# Editing a minibinder against an AAA family ATPase from Actinomycetota

Target ATPase: MAEVFVIAGAAGSGKTTFGRALSARLGMPLIDLDEATLGVVNAFRVRYPEMDEAAALTAVRDDRYLELQRAAVRVTAAGNSAIVTAPFTAEIASEERWRSWIAPFGDVPVRLLWIAVTPEERLRRMRVRGASRDAGLVAASSETAPLPEAPAPVVAYLRLDARHDSGKKARIVMSHFGNASPAI

Starting minibinder: MDEEGRARTPEERRAWRERRRRKARRNAEAGVEVYERMKREGRSPEELLEFALRVLRPLASNLDV

This is the structural model for those sequences.
């Protein structure tokens, strides 16, 4: 039977790295928000080149999550399992929003995996990446109180620890949901 | 209270929401600046309306989180 693993977490949680590892281990396609929605974002930025990237991503958020959903539904409609990576911050904070996002999957189980990370570990991981857009977050945290920790989901989830390597996270997932996905 | 990834107090949840609201405000202000520039540049009413609906409205709706 097909299933969907949704890997959620704040920026710096390692969700995409784990998603790639889990995809390779289980033979499931990985659908990442940023990669899957490059076209939506690029089209918007061509239309409105005056908008900076952060504002553009906020303005098209609903379109991006709809495109992500549609891409994952195409995989499960073909009878295949999928792994989806995105922050899902708004969706995991509201039963109604989560139910709405997963509804098109019908009877296909959607399993939320949430990678928990402390603010300190998140900053360490961002600094290691060297991404310039993270520099503002680092500066803000050093000037004021530590960044608030993202709230845990209010919907059913399996908690994963960002400090565990991908192999240990995968073993936890497979142990929690029983055996690996059926070979069909 | 300091355990990783655990749900936090109501005060910590309010702080998270307030940080998100400040980010949403910055994005909305950036959008308004672009809109005002488009007006100064003489963009048509149709272009200004499209920008307001496709850009300003979504940015403003993030203030309601």
């Amino acid at each position: 039977m097909a299933e969907v693993f949704v890997i959620a977490g704040a920026a710096g949680s390692g969700k995409t790295t784990f998603g790639r590892a889990l995809s390779a281990r289980l033979g499931m396609p990985l659908i990442d928000l940023d990669e899957a929605t490059l076209g939506v974002v690029n089209a918007f930025r061509v239309r409105y080149p005056e908008m900076d990237e952060a504002a553009a991503l906020t303005a098209v958020r609903d379109d991006r999550y709809l495109e992500l959903q549609r891409a994952a539904v195409r995989v499960t409609a073909a009878g295949n399992s999928a792994i989806v990576t995105a922050p899902f911050t708004a969706e995991i904070a509201s039963e109604e929003r989560w139910r709405s996002w997963i509804a098109p999957f019908g009877d296909v189980p959607v399993r939320l995996l949430w990678i928990a990370v402390t603010p300190e570990e998140r900053l360490r991981r961002m600094r290691v990446r060297g991404a310039s857009r993270d520099a503002g977050l680092v500066a803000a945290s050093s000037e004021t109180a530590p960044l608030p920790e993202a709230p845990a989901p209010v919907v059913a989830y399996l908690r994963l620890d960002a400090r565990h390597d991908s192999g240990k996270k995968a073993r936890i997932v497979m142990s929690h949901f029983g055996n690996a996905s059926p070979a069909i | 209270m300091d355990e990783e990834g655990r749900a936090r107090t109501p005060e910590e949840r309010r702080a998270w929401r307030e940080r998100r609201r400040r980010k949403a405000r910055r994005n909305a202000e950036a959008g308004v600046e672009v809109y005002e520039r488009m007006k100064r540049e003489g963009r048509s009413p149709e272009e200004l309306l499209e920008f307001a609906l496709r850009v300003l409205r979504p940015l403003a709706s993030n203030l309601d989180v």

Every structure here, and every gain, loss or tie, is a computational estimate rather than a measurement.

## Glu4Ile and Phe51Gly

With isoleucine in place of the binder's Glu4 and glycine in place of Phe51, the mutant ranks worse than its parent, the starting design. Glu4, in helix 1, hydrogen-bonds to target Arg159 through backbone, while Phe51, in helix 3, rests against target Tyr48 and Met51. No reliable pose emerges. Glycine removes the ring and may loosen the helix, but either edit could be responsible.

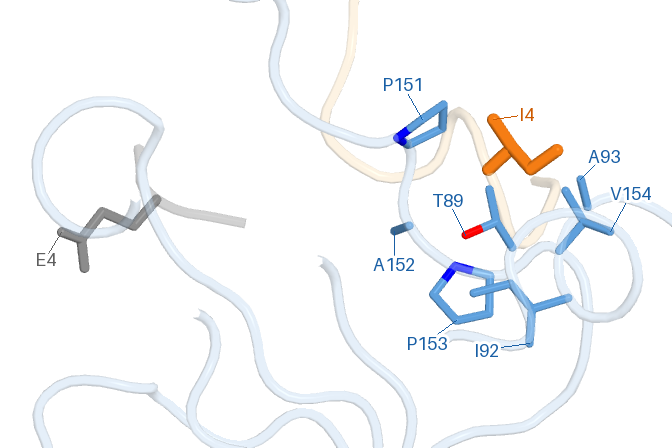
Isoleucine in place of Glu4, laid onto the parent's pose near target Pro151 and Val154, with the old side chain gray, the new one orange and target residues blue. Throughout, dashed lines are the polar contacts of just the one model drawn; some don't hold up in repeat predictions, and the text doesn't count them.

## Arg19Leu and Arg54Met

Leucine in place of Arg19 and methionine in place of Arg54 leave the ranking about level. Arg19, in helix 2, lies against target Leu147; leucine meets target Pro148 instead. Met54, in helix 3, keeps the arginine's contact with target Tyr48. Positive charges move away from target Arg122 and Arg47, with no net benefit.

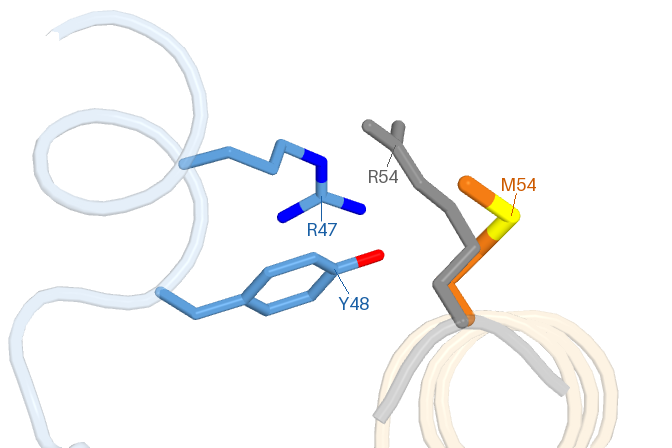
Methionine in place of Arg54, beside target Arg47 and Tyr48.

## Val34Leu and Leu59Arg

The mutant with leucine in place of Val34 and arginine in place of Leu59 ranks worse. Val34, in helix 2, ordinarily touches target Glu50 and Met51, and Leu59, in helix 3, covers target Thr58 and Ala59. The docking becomes uncertain. A charge may suit that largely nonpolar patch poorly, though the edits cannot be separated.

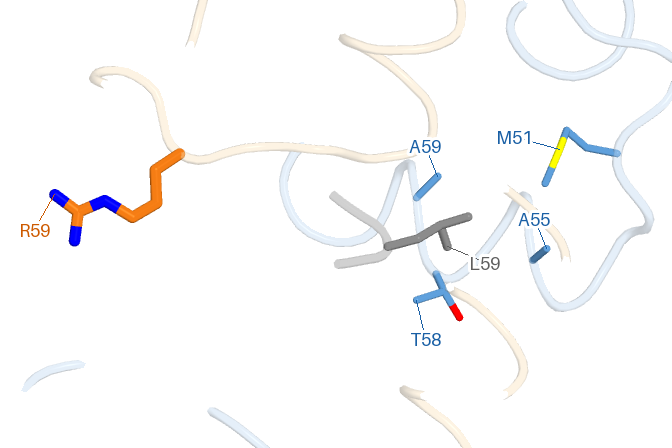
Arginine in place of Leu59, laid onto the parent's pose by target Thr58 and Ala59.

## Ala15Leu and Leu59Ala

Leucine in place of Ala15, together with alanine in place of Leu59, also ranks worse. Ala15 sits against target Pro148, where leucine might be crowded, and Ala59 would have less reach toward the target's helix. Without a dependable pose, both explanations remain guesses.

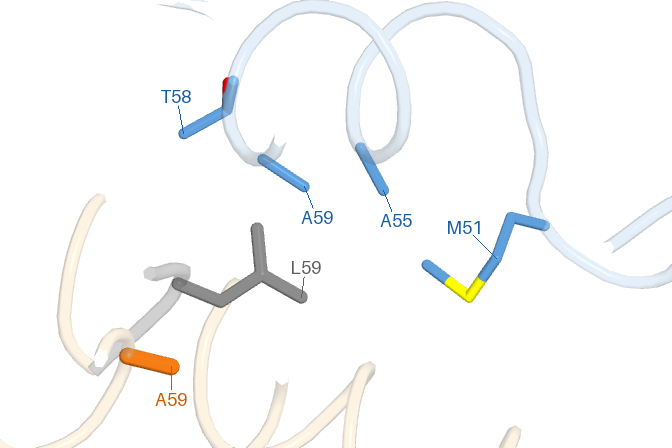
Alanine in place of Leu59, overlaid on the parent's pose near target Thr58 and Ala59.

## Arg13Gln and Arg54Tyr

Pairing glutamine in place of Arg13 with tyrosine in place of Arg54 gives a worse-ranking mutant. Arg13 only grazes target Pro151, while Arg54 lies against target Tyr48, near the like charge of Arg47. The mutant cannot be placed with confidence, and the old contacts do not show which edit is costly.

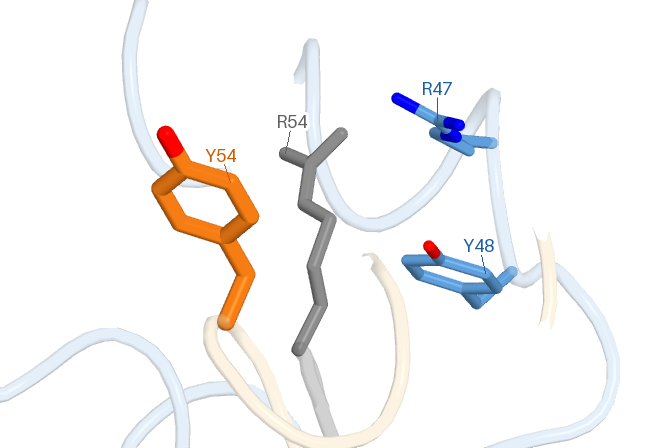
Tyrosine in place of Arg54, with target Arg47 and Tyr48.

## Leu59Phe

On its own, phenylalanine in place of Leu59 ranks worse. Leucine's fit against target Thr58 and Ala59 gives way to an uncertain pose. Both side chains are hydrophobic, so shape is the likelier problem.

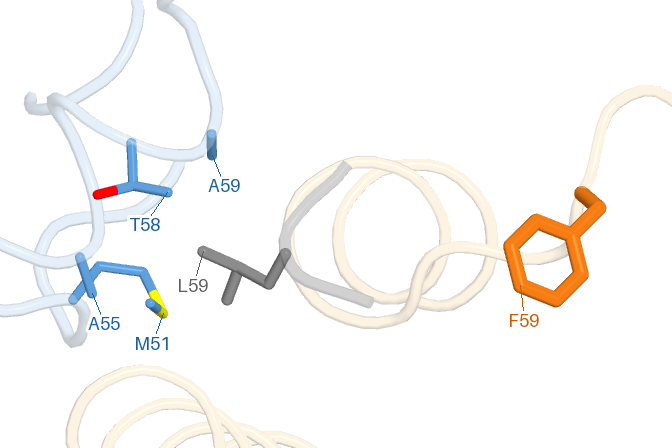
Phenylalanine in place of Leu59, superposed on the parent's pose by target Thr58 and Ala59.

## Arg20Phe

The binder ranks worse with phenylalanine in place of Arg20. This helix 2 arginine merely brushes target Thr89, yet the mutant has no convincing pose. So light a contact does not explain the loss.

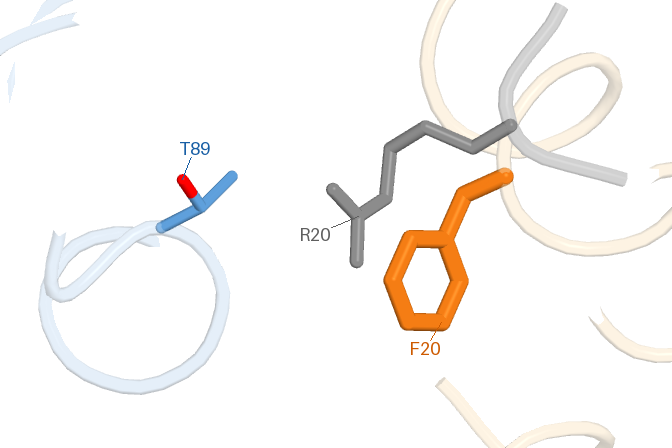
Phenylalanine in place of Arg20, near target Thr89.

## Arg8Leu

Leucine in place of Arg8 makes little difference to the ranking. Helix 1 gives up a salt bridge to target Glu149 and gains a nonpolar contact with target Pro151, plausibly an even trade. The starting design remains the parent.

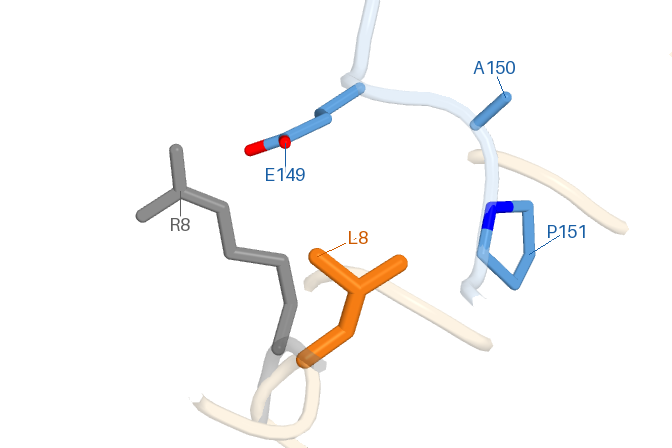
Leucine in place of Arg8, alongside target Glu149, Ala150 and Pro151.

## Arg14Glu and Arg19Tyr

With glutamate in place of Arg14 and tyrosine in place of Arg19, the mutant ranks better and becomes the parent. Tyr19 keeps the contact with target Leu147 without holding a positive charge near target Arg122. Position 14 has no lasting target contact before or after, although glutamate might stabilize this arginine-rich helix. Neither edit can take the credit alone.

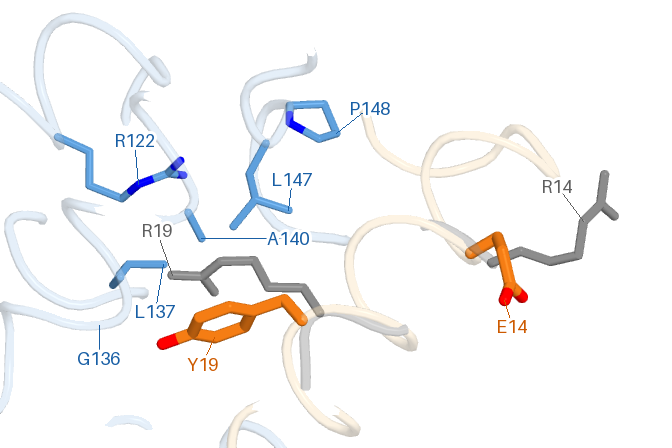
Tyrosine in place of Arg19 and glutamate in place of Arg14, with target Arg122, Leu137, Leu147 and Pro148.

## Leu59Trp

Tryptophan in place of Leu59 ranks worse than the new parent. The ring reaches target Met51 and Ala55 as well as Thr58 and Ala59, but the binder shifts. Helix 1 picks up target Val154 and Tyr157, while binder Trp16, Tyr19 and Asn27 lose target Ala150, Leu147 and Ala55, respectively. The extra bulk seems to come at the expense of helix 2's fit.

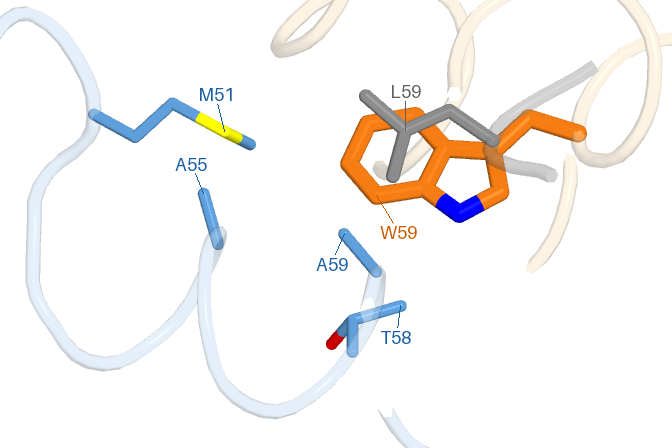
Tryptophan in place of Leu59, among target Met51, Ala55, Thr58 and Ala59.

## Arg54Met

Methionine in place of Arg54, now alone, ranks far worse. In this parent the arginine only skims target Phe44 and Ala59, yet replacing it leaves no trustworthy pose. The contacts offer no explanation. The same edit was tolerated alongside Leu19, so its effect appears to depend on the surrounding sequence.

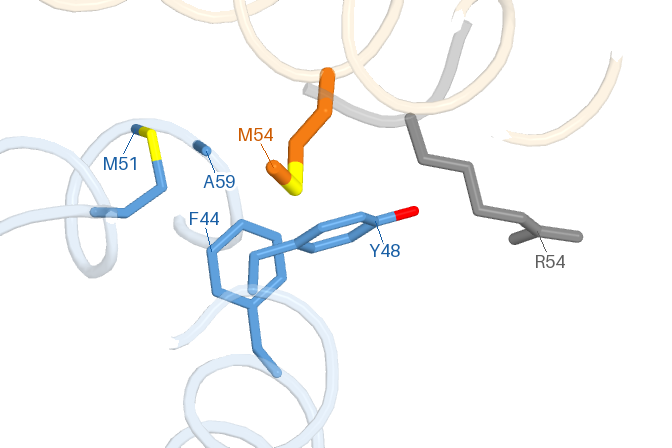
Methionine in place of Arg54, laid onto the parent's pose near target Phe44, Tyr48 and Ala59.

## Glu12Tyr and Arg43Gln

A far worse ranking follows tyrosine in place of Glu12 and glutamine in place of Arg43. Glu12, in helix 2, leans on target Pro148, and Arg43, in the loop before helix 3, forms a salt bridge with target Glu50. The mutant has no settled pose; crowding at the proline or loss of the charge pair could contribute.

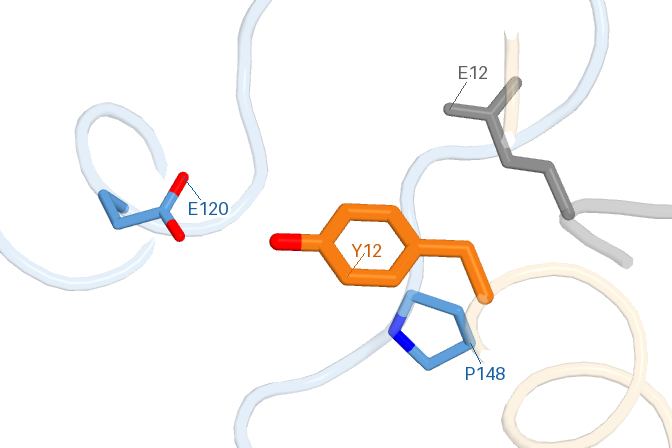
Tyrosine in place of Glu12, near target Glu120 and Pro148.

## Glu12Ala

Alanine in place of Glu12 ranks better and is carried forward. Where glutamate pressed on target Pro148, alanine just brushes Pro148, Glu149 and Pro151, and binder Arg13 now settles against that last proline. A small, uncharged, helix-favoring residue probably sits more easily beside this acidic, proline-rich loop.

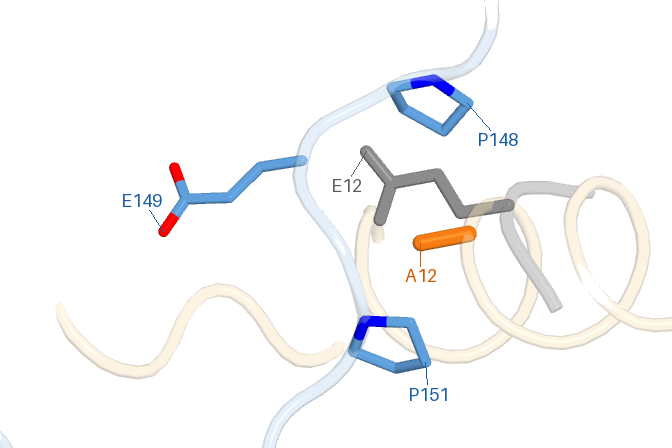
Alanine in place of Glu12, facing target Pro148, Glu149 and Pro151.

## Val34Tyr

The ranking is better again with tyrosine in place of Val34, making this mutant the parent. Valine touched target Glu50 and Met51; tyrosine spans Tyr48, Pro49 and Met51 and hydrogen-bonds to the Pro49 backbone. A ring with a polar tip seems well matched to this loop.

Elsewhere, binder Glu3 and Arg6 gain salt bridges to target Arg159 and Glu149, respectively, and binder Asn27 reaches target Ala54. Binder Arg13 leaves target Pro151, and Arg43 loses its bridge to target Glu50.

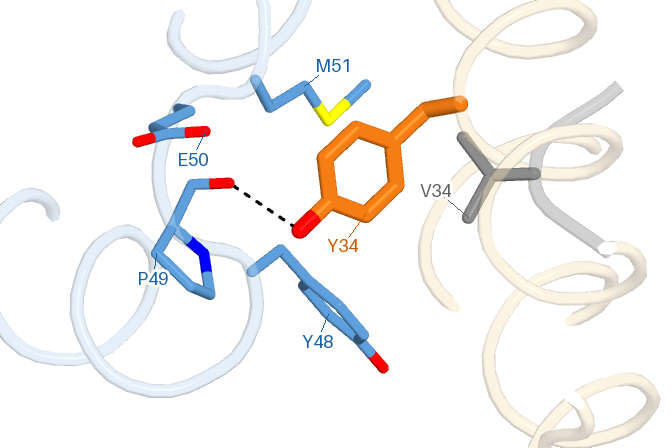
Tyrosine in place of Val34, with target Tyr48, Pro49, Glu50 and Met51.

## Arg26Leu and Arg43Pro

Combining leucine in place of Arg26 with proline in place of Arg43 ranks far worse. These arginines have only glancing contacts, with target Asp52 and Arg47 respectively, but the mutant's placement is unreliable. Proline might distort the binder's loop, or losing positive charge near the target's acidic residues might matter.

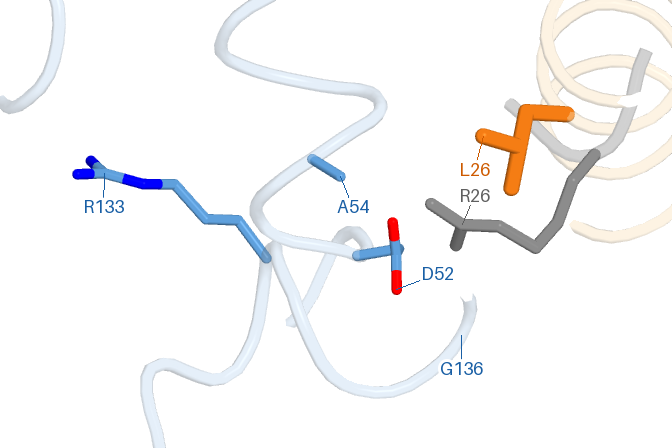
Leucine in place of Arg26, overlaid on the parent's pose near target Asp52 and Ala54.

## Arg54Phe

Phenylalanine in place of Arg54 ranks about even with the parent and is not kept. The like-charge pairing with target Arg47 disappears, but the ring scarcely reaches target Ala59, and binder Asn62 loses target Thr58. These small effects may cancel.

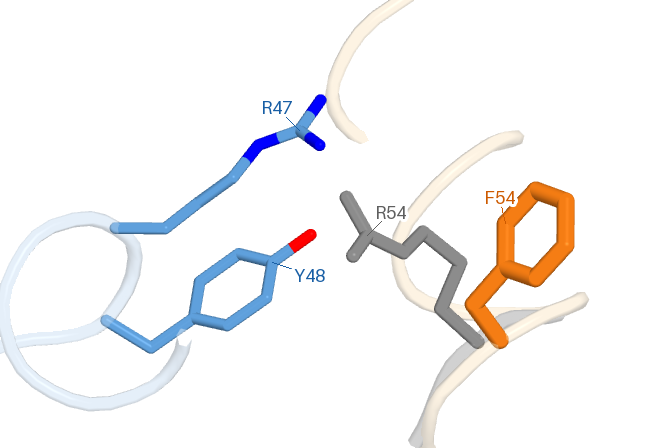
Phenylalanine in place of Arg54, near target Arg47 and Tyr48.

## The final design

The best design carries Ala12, Glu14, Tyr19 and Tyr34. It ranks far better than the start, and its interface is predicted with confidence.

Final minibinder: MDEEGRARTPEAREAWREYRRRKARRNAEAGVEYYERMKREGRSPEELLEFALRVLRPLASNLDV

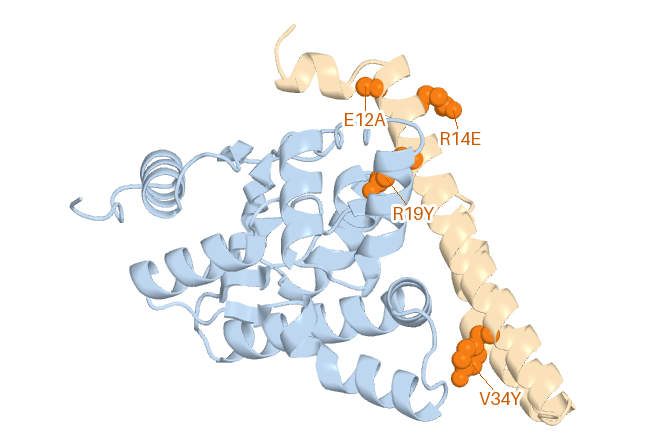
The final complex, with the target pale blue, the binder pale orange and side chains that differ from the start as orange spheres.

## What this target wants

Along the target's Leu147 to Pro151 loop, the predictions favor a small residue at binder position 12, with aromatics nearby. Trp16, never edited, covers that loop. Tyr19, introduced together with Glu14, ends up against target Leu137, Leu147 and Pro148, with a hydrogen bond to Arg122.

Around target Phe44, Tyr48 and Met51, the modelled interface uses hydrophobic side chains, binder Phe51 and Val55, plus Tyr34 with its hydrogen bond to the target backbone. On the target's Ala54 to Ala59 stretch, it uses binder Asn27, which hydrogen-bonds to Thr58, along with Pro58, Leu59 and Asn62. Leucine is preferred at 59, where both larger aromatics rank worse.

Complementary charges complete the predicted interface: binder Glu3, Arg6, Arg37 and Glu50 pair with target Arg159, Glu149, Glu50 and Arg47, respectively. The predictions discourage extra bulk at 59 and casual replacement of lightly contacting arginines such as Arg20 and Arg54. Even beside the like charge of target Arg47, no mutant lacking Arg54 ranks better.